Mutating a nanobody against a staphylococcal nuclease homologue

The target is a staphylococcal nuclease homologue from Burkholderiales, possibly a single domain of it: MLSATLLCLVVGISDGDTLTARCGQPGAYEQVKVRIHTIDAPERKQPFGNRSRESLSELCFQQQARIQHLDTDRYGRTVASVECRGKDVAQHQVSTGMAWENMRRDAVTP

The starting nanobody, numbered sequentially along its chain: QVQLVESGGGLVQAGGSLRLSCTASGYTFSDYSMAWYRQAPGKERELVAAIIDSGTTNYADSVKGRFTISRDNTKNTVSLQMDSLKPEDTAVYYCNALKVDDDTLDIDEFWGQGTQVTVSS

Co-folded model of the target and the binder:
């Protein structure tokens, strides 16, 4: 098996590429900090950081998310692909101008 | 301790409107994200609308365009304006307050006792 897919509830939004999910069963929940794979978003206190966080919140907050674990980064965050409301979150954030792909094609912002 | 008290429920005919209110006591309301959930008989509790600490909203698809969530941090109140009500909106509506510590991931979560909304044909 190459990856695991979990259905979790999004309980927190840190910024436009990072959320907190509550996974598991009643009485045995775990909280997982998830870094959304393939994108970078401004931090909350940087320019456009609030708009980027709001976009992720509008899509995911208090929604069931499909979380496909891909890696764990050096900060202990789960690196994952995430789907909320039937939409790929990375694609949503990039297509609305709220995040950059890790690919060089359209990554430059002044 | 945080206590949440809902009000504004009742009986209304289809196509009508109601405004639910939830008032919090004893804490800094502005730090919490707020939500309305509902539970109809024999069904699981489901999200209706949410509003984060900064004011961004989201809605269940079934209520989008008909319901509006808002908050007044000076009165420690979150409200749900419900327009164009349908019989399928009949449920007990619950207020929820949620705060997640960004460092520890600990959850601080509170629920109200609920207010009944009944929409007749």
């Amino acid at each position: 098996m190459l990856s695991a897919t979990l259905l979790c509830l999004v309980v927190g939004i840190s910024d436009g590429d990072t959320l907190t999910a509550r996974c598991g069963q009643p009485g045995a929940y775990e909280q997982v900090k998830v870094r959304i794979h393939t994108i970078d978003a401004p931090e909350r206190k940087q320019p456009f950081g609030n708009r980027s966080r709001e976009s992720l919140s509008e899509l995911c907050f208090q929604q069931q998310a499909r979380i496909q674990h891909l890696d764990t980064d050096r900060y202990g965050r789960t690196v994952a692909s995430v789907e909320c409301r039937g939409k790929d979150v990375a694609q949503h954030q990039v297509s609305t101008g709220m995040a950059w792909e890790n690919m060089r094609r359209d990554a430059v912002t002044p | 301790q945080v206590q949440l008290v809902e009000s504004g429920g009742g009986l209304v005919q289809a196509g009508g409107s109601l405004r639910l209110s939830c008032t919090a006591s004893g804490y800094t309301f502005s730090d919490y994200s707020m939500a309305w959930y509902r539970q109809a008989p024999g069904k699981e509790r489901e999200l209706v609308a949410a509003i984060i600490d900064s004011g961004t909203t989201n809605y269940a698809d079934s209520v989008k365009g008909r319901f509006t969530i808002s908050r007044d941090n000076t009165k420690n109140t979150v409200s749900l304006q419900m327009d164009s009500l349908k019989p399928e909106d009949t449920a007990v509506y619950y207020c929820n307050a949620l705060k997640v510590d960004d460092d520890t991931l600990d959850i601080d979560e509170f629920w109200g006792q609920g207010t009944q909304v009944t929409v007749s044909s």

All structures and outcomes below were predicted by computation, and none was measured.

Design 1. Ser33Arg in CDR1 and Asp102Phe in CDR3 were together computed to be strongly unfavorable. Ser33 had rested against the target's Phe61, while Asp102 had hydrogen-bonded to the target's Ser14 and held its Lys33 through a backbone hydrogen bond and a salt bridge. The variant could not be placed reliably on the target. Crowding by arginine or the loss of the acid could be responsible, and the starting sequence remained the current lead.

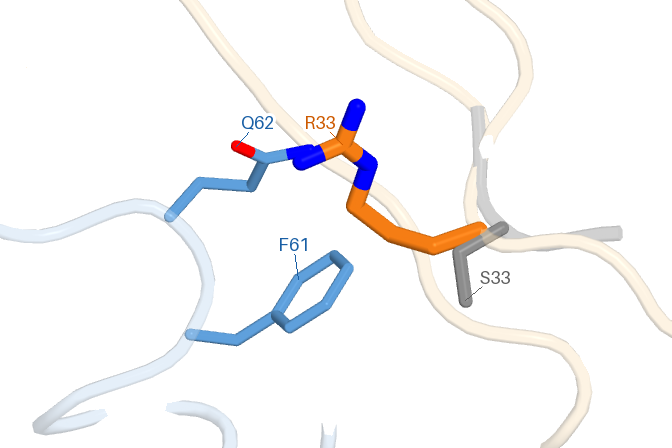
Ser33Arg, laid onto the earlier pose near the target's Phe61 and Gln62, with the old side chain gray, the new one orange and target residues blue. In every panel, a dashed line is a polar contact in that particular model; the discussion ignores those that don't recur across predictions.

Design 2. Thr57Ala, in CDR2, was computed to be favorable and became the current lead. Threonine and alanine both only grazed the target's Glu58, so the contacts did not explain the gain.

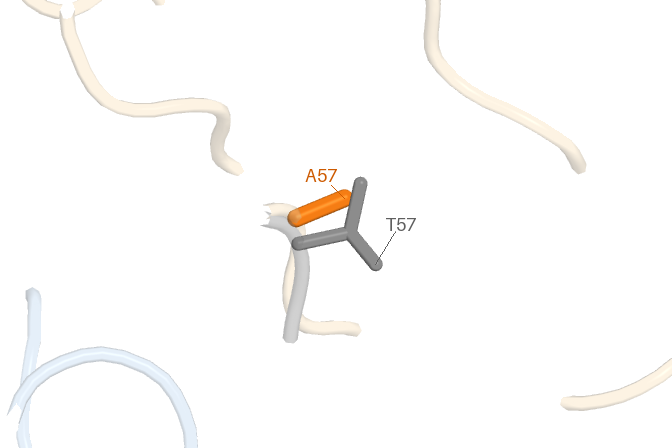
Thr57Ala, with no target residue close enough to be drawn.

Design 3. The CDR2 mutation Asp53Tyr came out as strongly unfavorable in the computation and was dropped. The aspartate had formed a salt bridge with Arg53 on a target helix, and without it no dependable pose emerged. A bulky, neutral ring was probably a poor substitute for a carboxylate facing a positive charge.

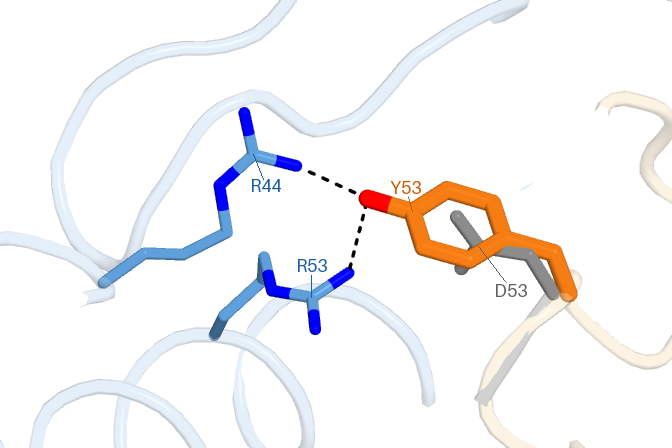
Asp53Tyr beside the target's Arg44 and Arg53.

Design 4. Combining Ser33Thr with Leu98Phe in CDR3 was computed to be highly unfavorable, and neither was kept. Ser33 had lain against the target's Phe61 and Leu98 against its Val11, but the variant's placement was too uncertain to assign contacts. Both mutations added bulk, which suggested limited room without showing which was at fault.

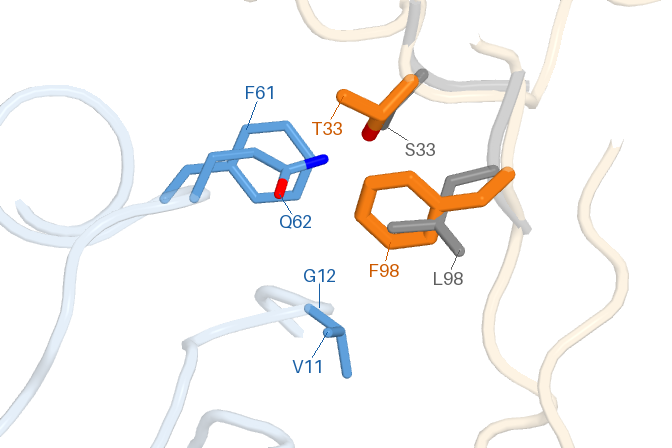
Leu98Phe and Ser33Thr, laid onto the earlier pose near the target's Val11, Gly12, Phe61 and Gln62.

Design 5. For Leu105Tyr in CDR3, the computed effect was strongly unfavorable, so leucine stayed. It had packed along a target strand, touching Gln31, Val32 and Lys33, whereas tyrosine reached only Lys33. In CDR2, Asn58 also lost its hydrogen bond to the backbone of the target's Ser57 and its packing against Glu58. The larger ring may have shifted the whole nanobody.

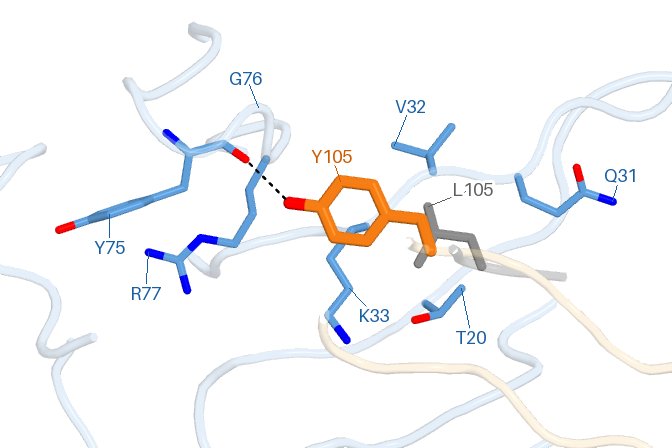
Leu105Tyr with the target's Gln31, Val32, Lys33 and nearby residues.

Design 6. Thr56Ala in CDR2, paired with Leu98Thr, was computed to be favorable, and this design became the current lead. Alanine kept threonine's contact with the target's Glu54 but gave up Glu58, while Thr98 only brushed the target's Val11 and Gln62. New hydrogen bonds appeared elsewhere, from the nanobody's Ser54 to the target's Glu54 and from its Asn58 to the target's Gln63 and Arg85. Smaller side chains may have let CDR2 settle better, although this design alone could not divide the credit.

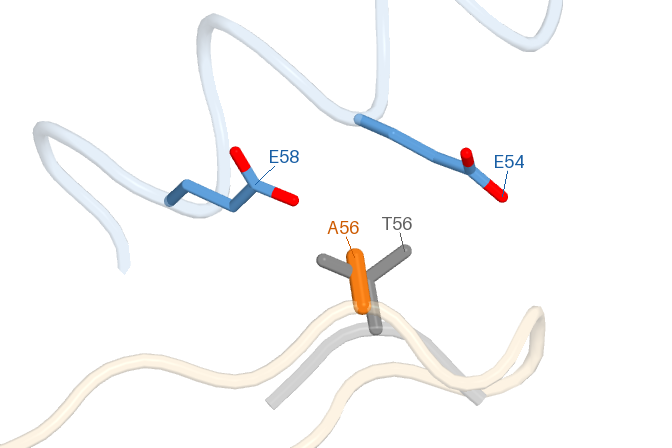
Thr56Ala next to the target's Glu54 and Glu58.

Design 7. The reversions Ala57Thr and Thr98Leu were together computed to be neutral, leaving the current lead in place. Position 57 still hardly met the target's Glu58. Leucine restored packing against the target's Val11 and Phe61, while the nanobody's Ala50 lost touch with Gln62. This variant differed from the start only by Thr56Ala yet matched the current lead, which suggested that Ala56 supplied much of the gain so far.

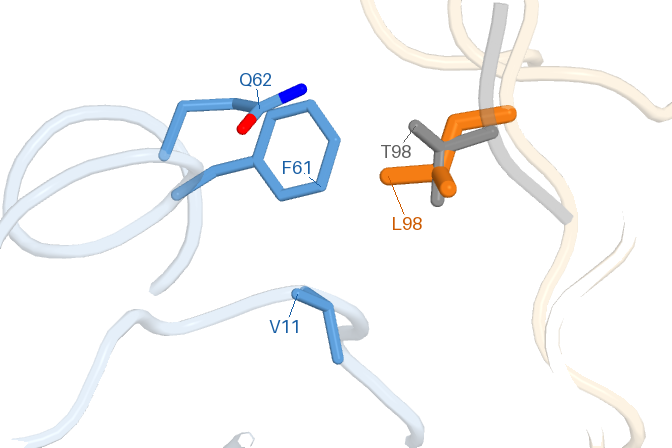
Thr98Leu near the target's Val11, Phe61 and Gln62.

Design 8. Asp102Glu made no appreciable computed difference and was not adopted. Glutamate preserved the hydrogen bond to the target's Ser14 and the backbone bond to Lys33, and it formed the salt bridge with Lys33 that aspartate lacked in the current lead. Either acid seemed to suit this site, with the longer one's reach perhaps offset by its flexibility.

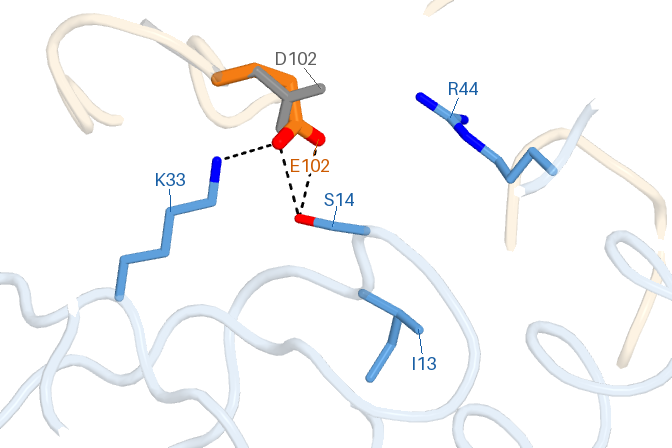
Asp102Glu with the target's Ile13, Ser14, Lys33 and Arg44.

Design 9. Val100Leu, in CDR3, was computed to be neutral, and valine was retained. Valine had packed against Val11 and Thr20 on the target's strands, while leucine touched only Thr20. The Val11 contact from this position therefore appeared dispensable.

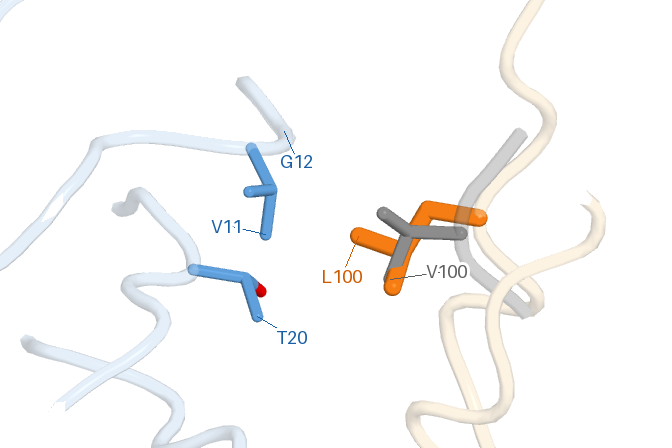
Val100Leu beside the target's Val11, Gly12 and Thr20.

Design 10. Ile52Leu in CDR2, together with Asp102Glu, was computed to be unfavorable and was set aside. Leucine packed against the target's Ser57 and Phe61 as isoleucine had, and Glu102 again added a salt bridge to Lys33. However, the nanobody's Asn58 lost its hydrogen bonds to the target's Gln63 and Arg85. Since Asp102Glu alone had been neutral, Ile52Leu was the likelier cause, perhaps because its different branching nudged CDR2.

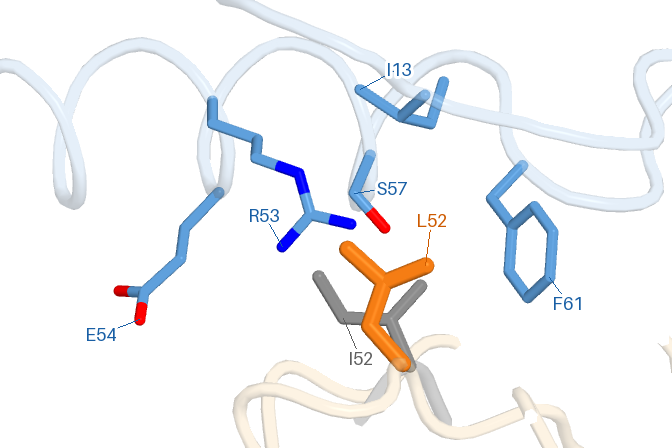
Ile52Leu near the target's Ile13, Ser57 and Phe61.

Design 11. The computation found Ala35Tyr, in CDR1, severely unfavorable, and it was discarded. Alanine had made no consistent contact with the target, and tyrosine left the complex without a trustworthy pose. A residue that touches nothing does not necessarily have free space beside it, and the ring may have crowded either the target or its own neighbors.

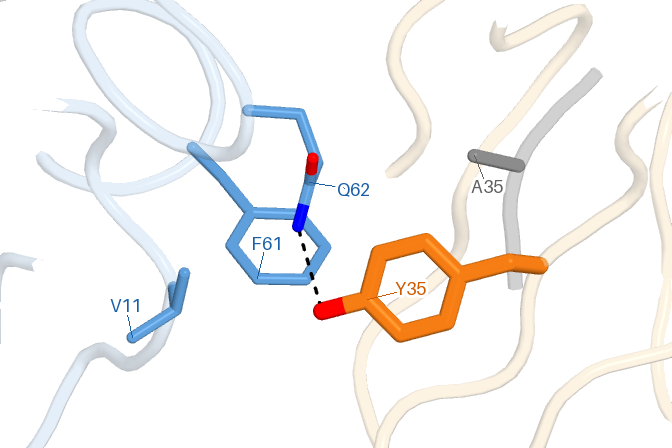
Ala35Tyr near the target's Val11, Phe61 and Gln62.

Design 12. Ser54Tyr, in CDR2, was computed to be strongly unfavorable, so serine remained. It had packed against and hydrogen-bonded to the target's Glu54. Tyrosine bonded instead to Arg44 in a target loop, and the nanobody's Asn58 lost its bond to Arg85. Reaching a new partner apparently did not repay giving up a short hydroxyl's close fit to the helix.

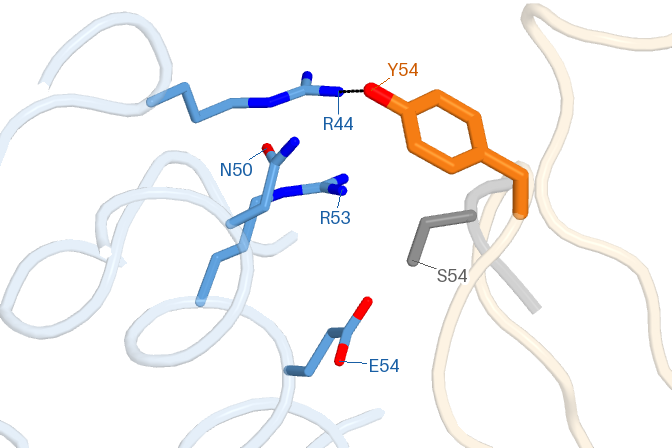
Ser54Tyr with the target's Arg44, Asn50, Arg53 and Glu54.

Design 13. With Ile107Tyr in CDR3, the computed effect was favorable, and the design took over as the current lead. Tyrosine packed against the same target residues as isoleucine, Val11, Arg22 and Gln31, and its broad ring may have covered them better. The nanobody's Thr98 gained a hydrogen bond to the target's Gln62, and the backbone of Leu105 gained one to Gln31. Asn58 lost its bond to the target's Gln63, but a potentially repulsive approach of the nanobody's Lys64 to the target's Arg85 also disappeared.

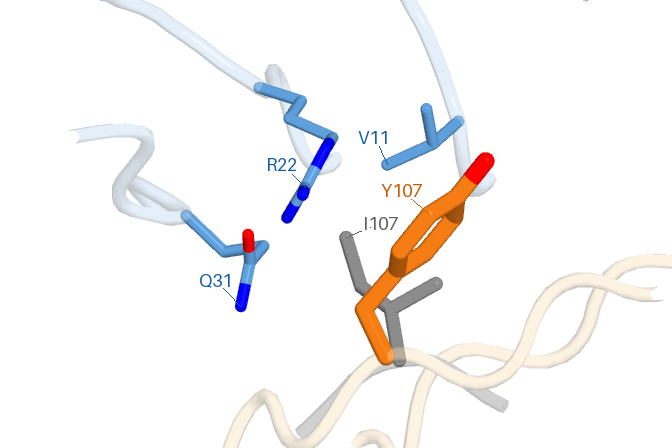
Ile107Tyr against the target's Val11, Arg22 and Gln31.

Design 14. Ile52Tyr was computed to be highly unfavorable and was not kept. Tyrosine retained the target's Phe61, left Ser57, and added packing and hydrogen bonds with Arg53 and with Ile13, the latter bond to its backbone. Meanwhile, the nanobody's Ser54 lost its bond to the target's Glu54, and the backbone of Tyr59 lost its bond to Arg85. The ring seemed to win local contacts by displacing the rest of CDR2.

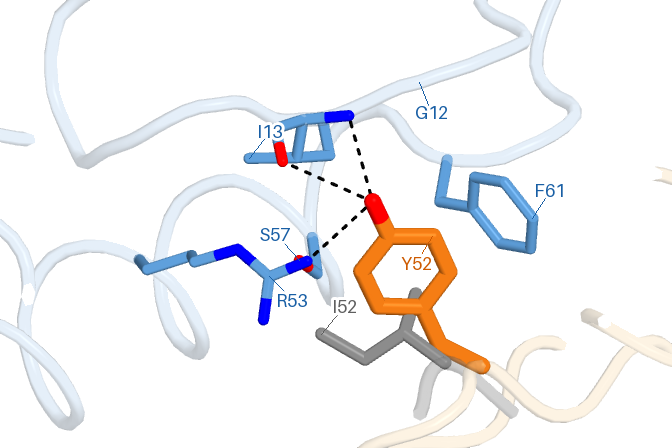
Ile52Tyr among the target's Ile13, Arg53, Ser57 and Phe61.

Design 15. Ser33Ala with Asn58Leu in CDR2 gave an unfavorable computed result, and the current lead stood. Ala33 still packed against the target's Phe61. Asn58 had hydrogen-bonded to the target's Arg85 and the backbones of Ser57 and Phe61, and had packed against Glu58, but leucine merely skimmed all four. The nanobody's Leu47 and Ala50 left the target's Gln62, Tyr59 lost its bond to Arg85, and Lys64 again approached that like charge. Losing the amide was the more plausible cause, though neither mutation was tested alone.

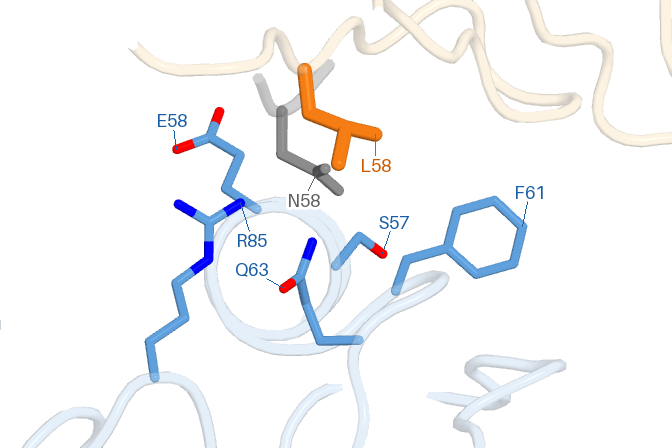
Asn58Leu near the target's Ser57, Glu58, Phe61 and Arg85.

Design 16. Ala56Leu was computed to be strongly unfavorable, so alanine was kept. Both side chains packed against the target's Glu54, but with leucine the nanobody's Asn58 lost its bond to the backbone of Ser57 and its contact with Glu58, and Ala50 parted from Gln62. Along with the earlier gain from trimming threonine, this suggested that bulk here holds CDR2 away from the helix.

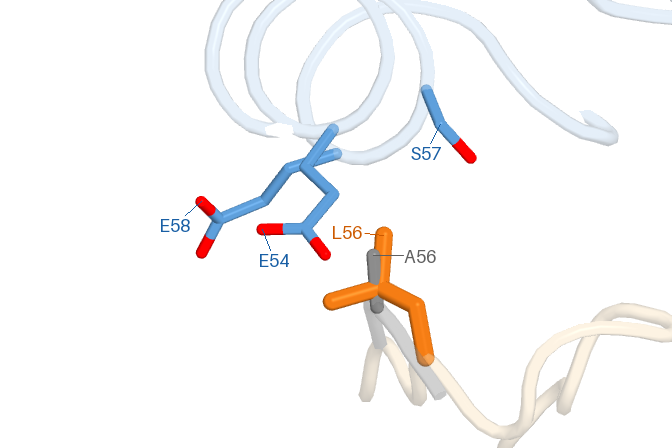
Ala56Leu beside the target's Glu54, Ser57 and Glu58.

Design 17. On its own, Thr98Leu was computed to be unfavorable, and threonine stayed. The mutation traded a hydrogen bond to the target's Gln62 for packing against Val11 and Phe61. It had been part of a neutral pair in design 7, before that bond formed, so threonine's value may have depended on the arrangement that came with Tyr107.

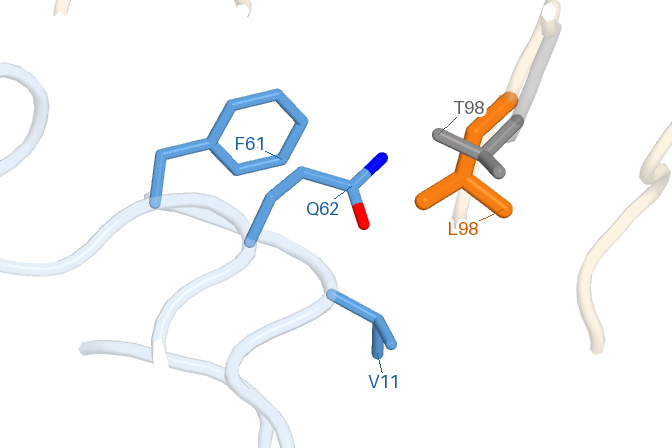
Thr98Leu with the target's Val11, Phe61 and Gln62.

Design 18. The pair Ile52Gln and Asp102Ala was computed to be severely unfavorable and was dropped. Glutamine kept the target's Phe61 and replaced packing against Ser57 with a hydrogen bond. Ala102 retained only the backbone bond to the target's Lys33, losing the salt bridge and the bond to Ser14. In CDR2, Asp53, Ser54 and Asn58 lost their links to the target's Arg53, Glu54 and Ser57 backbone, respectively. Both loops were disturbed, and either mutation could have contributed.

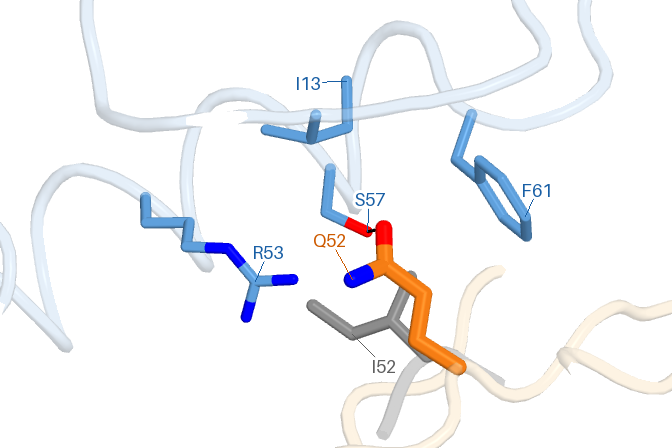
Ile52Gln near the target's Ile13, Arg53, Ser57 and Phe61.

Design 19. Introducing Ser54Arg and Leu105Arg had a strongly unfavorable computed effect, leaving the current lead unchanged. Despite its opposite charge, Arg54 only grazed the target's Glu54, to which serine had bonded. Arg105 scarcely touched the target's Gln31, giving up the backbone bond and leucine's packing along the strand. Asp102 gained a bond to the target's Thr20 but lost its backbone bond to Lys33, and Tyr107 left Gln31. Long, charged side chains seemed to fit poorly, though their effects could not be separated.

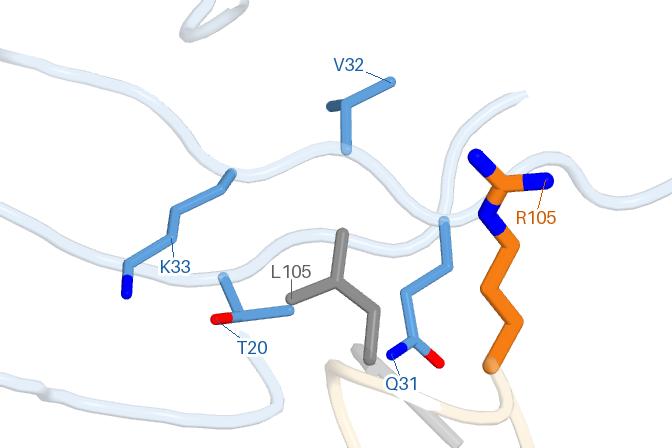
Leu105Arg beside the target's Thr20, Gln31, Val32 and Lys33.

The best design overall was design 13, carrying Thr56Ala, Thr57Ala, Leu98Thr and Ile107Tyr. It was computed to be far more favorable than the start, with a confidently predicted interface.

Its sequence: QVQLVESGGGLVQAGGSLRLSCTASGYTFSDYSMAWYRQAPGKERELVAAIIDSGAANYADSVKGRFTISRDNTKNTVSLQMDSLKPEDTAVYYCNATKVDDDTLDYDEFWGQGTQVTVSS

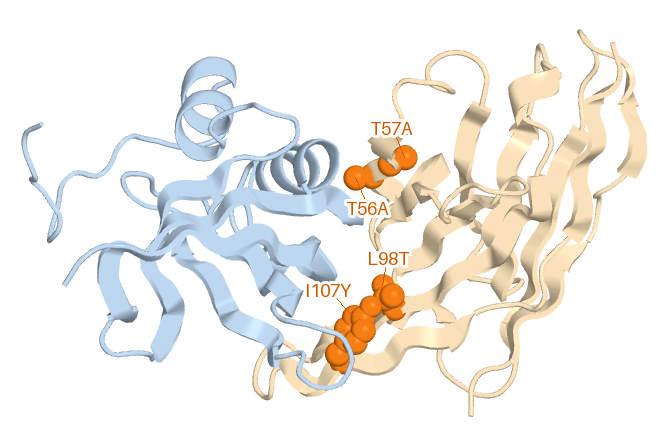
The final complex, with the target pale blue, the nanobody pale orange and the side chains that differ from the start as orange spheres.

Against the target's helix and neighboring Phe61 and Arg85, the predictions favored a compact CDR2: isoleucine at 52 for packing, aspartate at 53 opposite the target's Arg53, serine at 54 bonding to Glu54, and alanine at 56 and, less clearly, 57. Asn58 appeared central, since its hydrogen bonds were lost in several unfavorable designs. The nanobody's Tyr37, Leu47 and Ala50 met the target's Gln62, and its Tyr59 backbone met Arg85, but these were never mutated.

Along the target's strands, the predictions favored an acid at 102 for Ser14 and Lys33, leucine at 105 along Gln31 to Lys33, and tyrosine at 107 over Val11, Arg22 and Gln31. With that tyrosine present, threonine at 98 was preferred, bonding to Gln62, while position 100 accepted valine or leucine.

The predictions disfavored tyrosine at 35, 52, 53, 54 and 105 and leucine at 56, and every design that changed Ser33 fared worse, though always alongside another mutation. Overall, they favored side chains that preserved the surrounding hydrogen bonds over larger ones that reached for new contacts.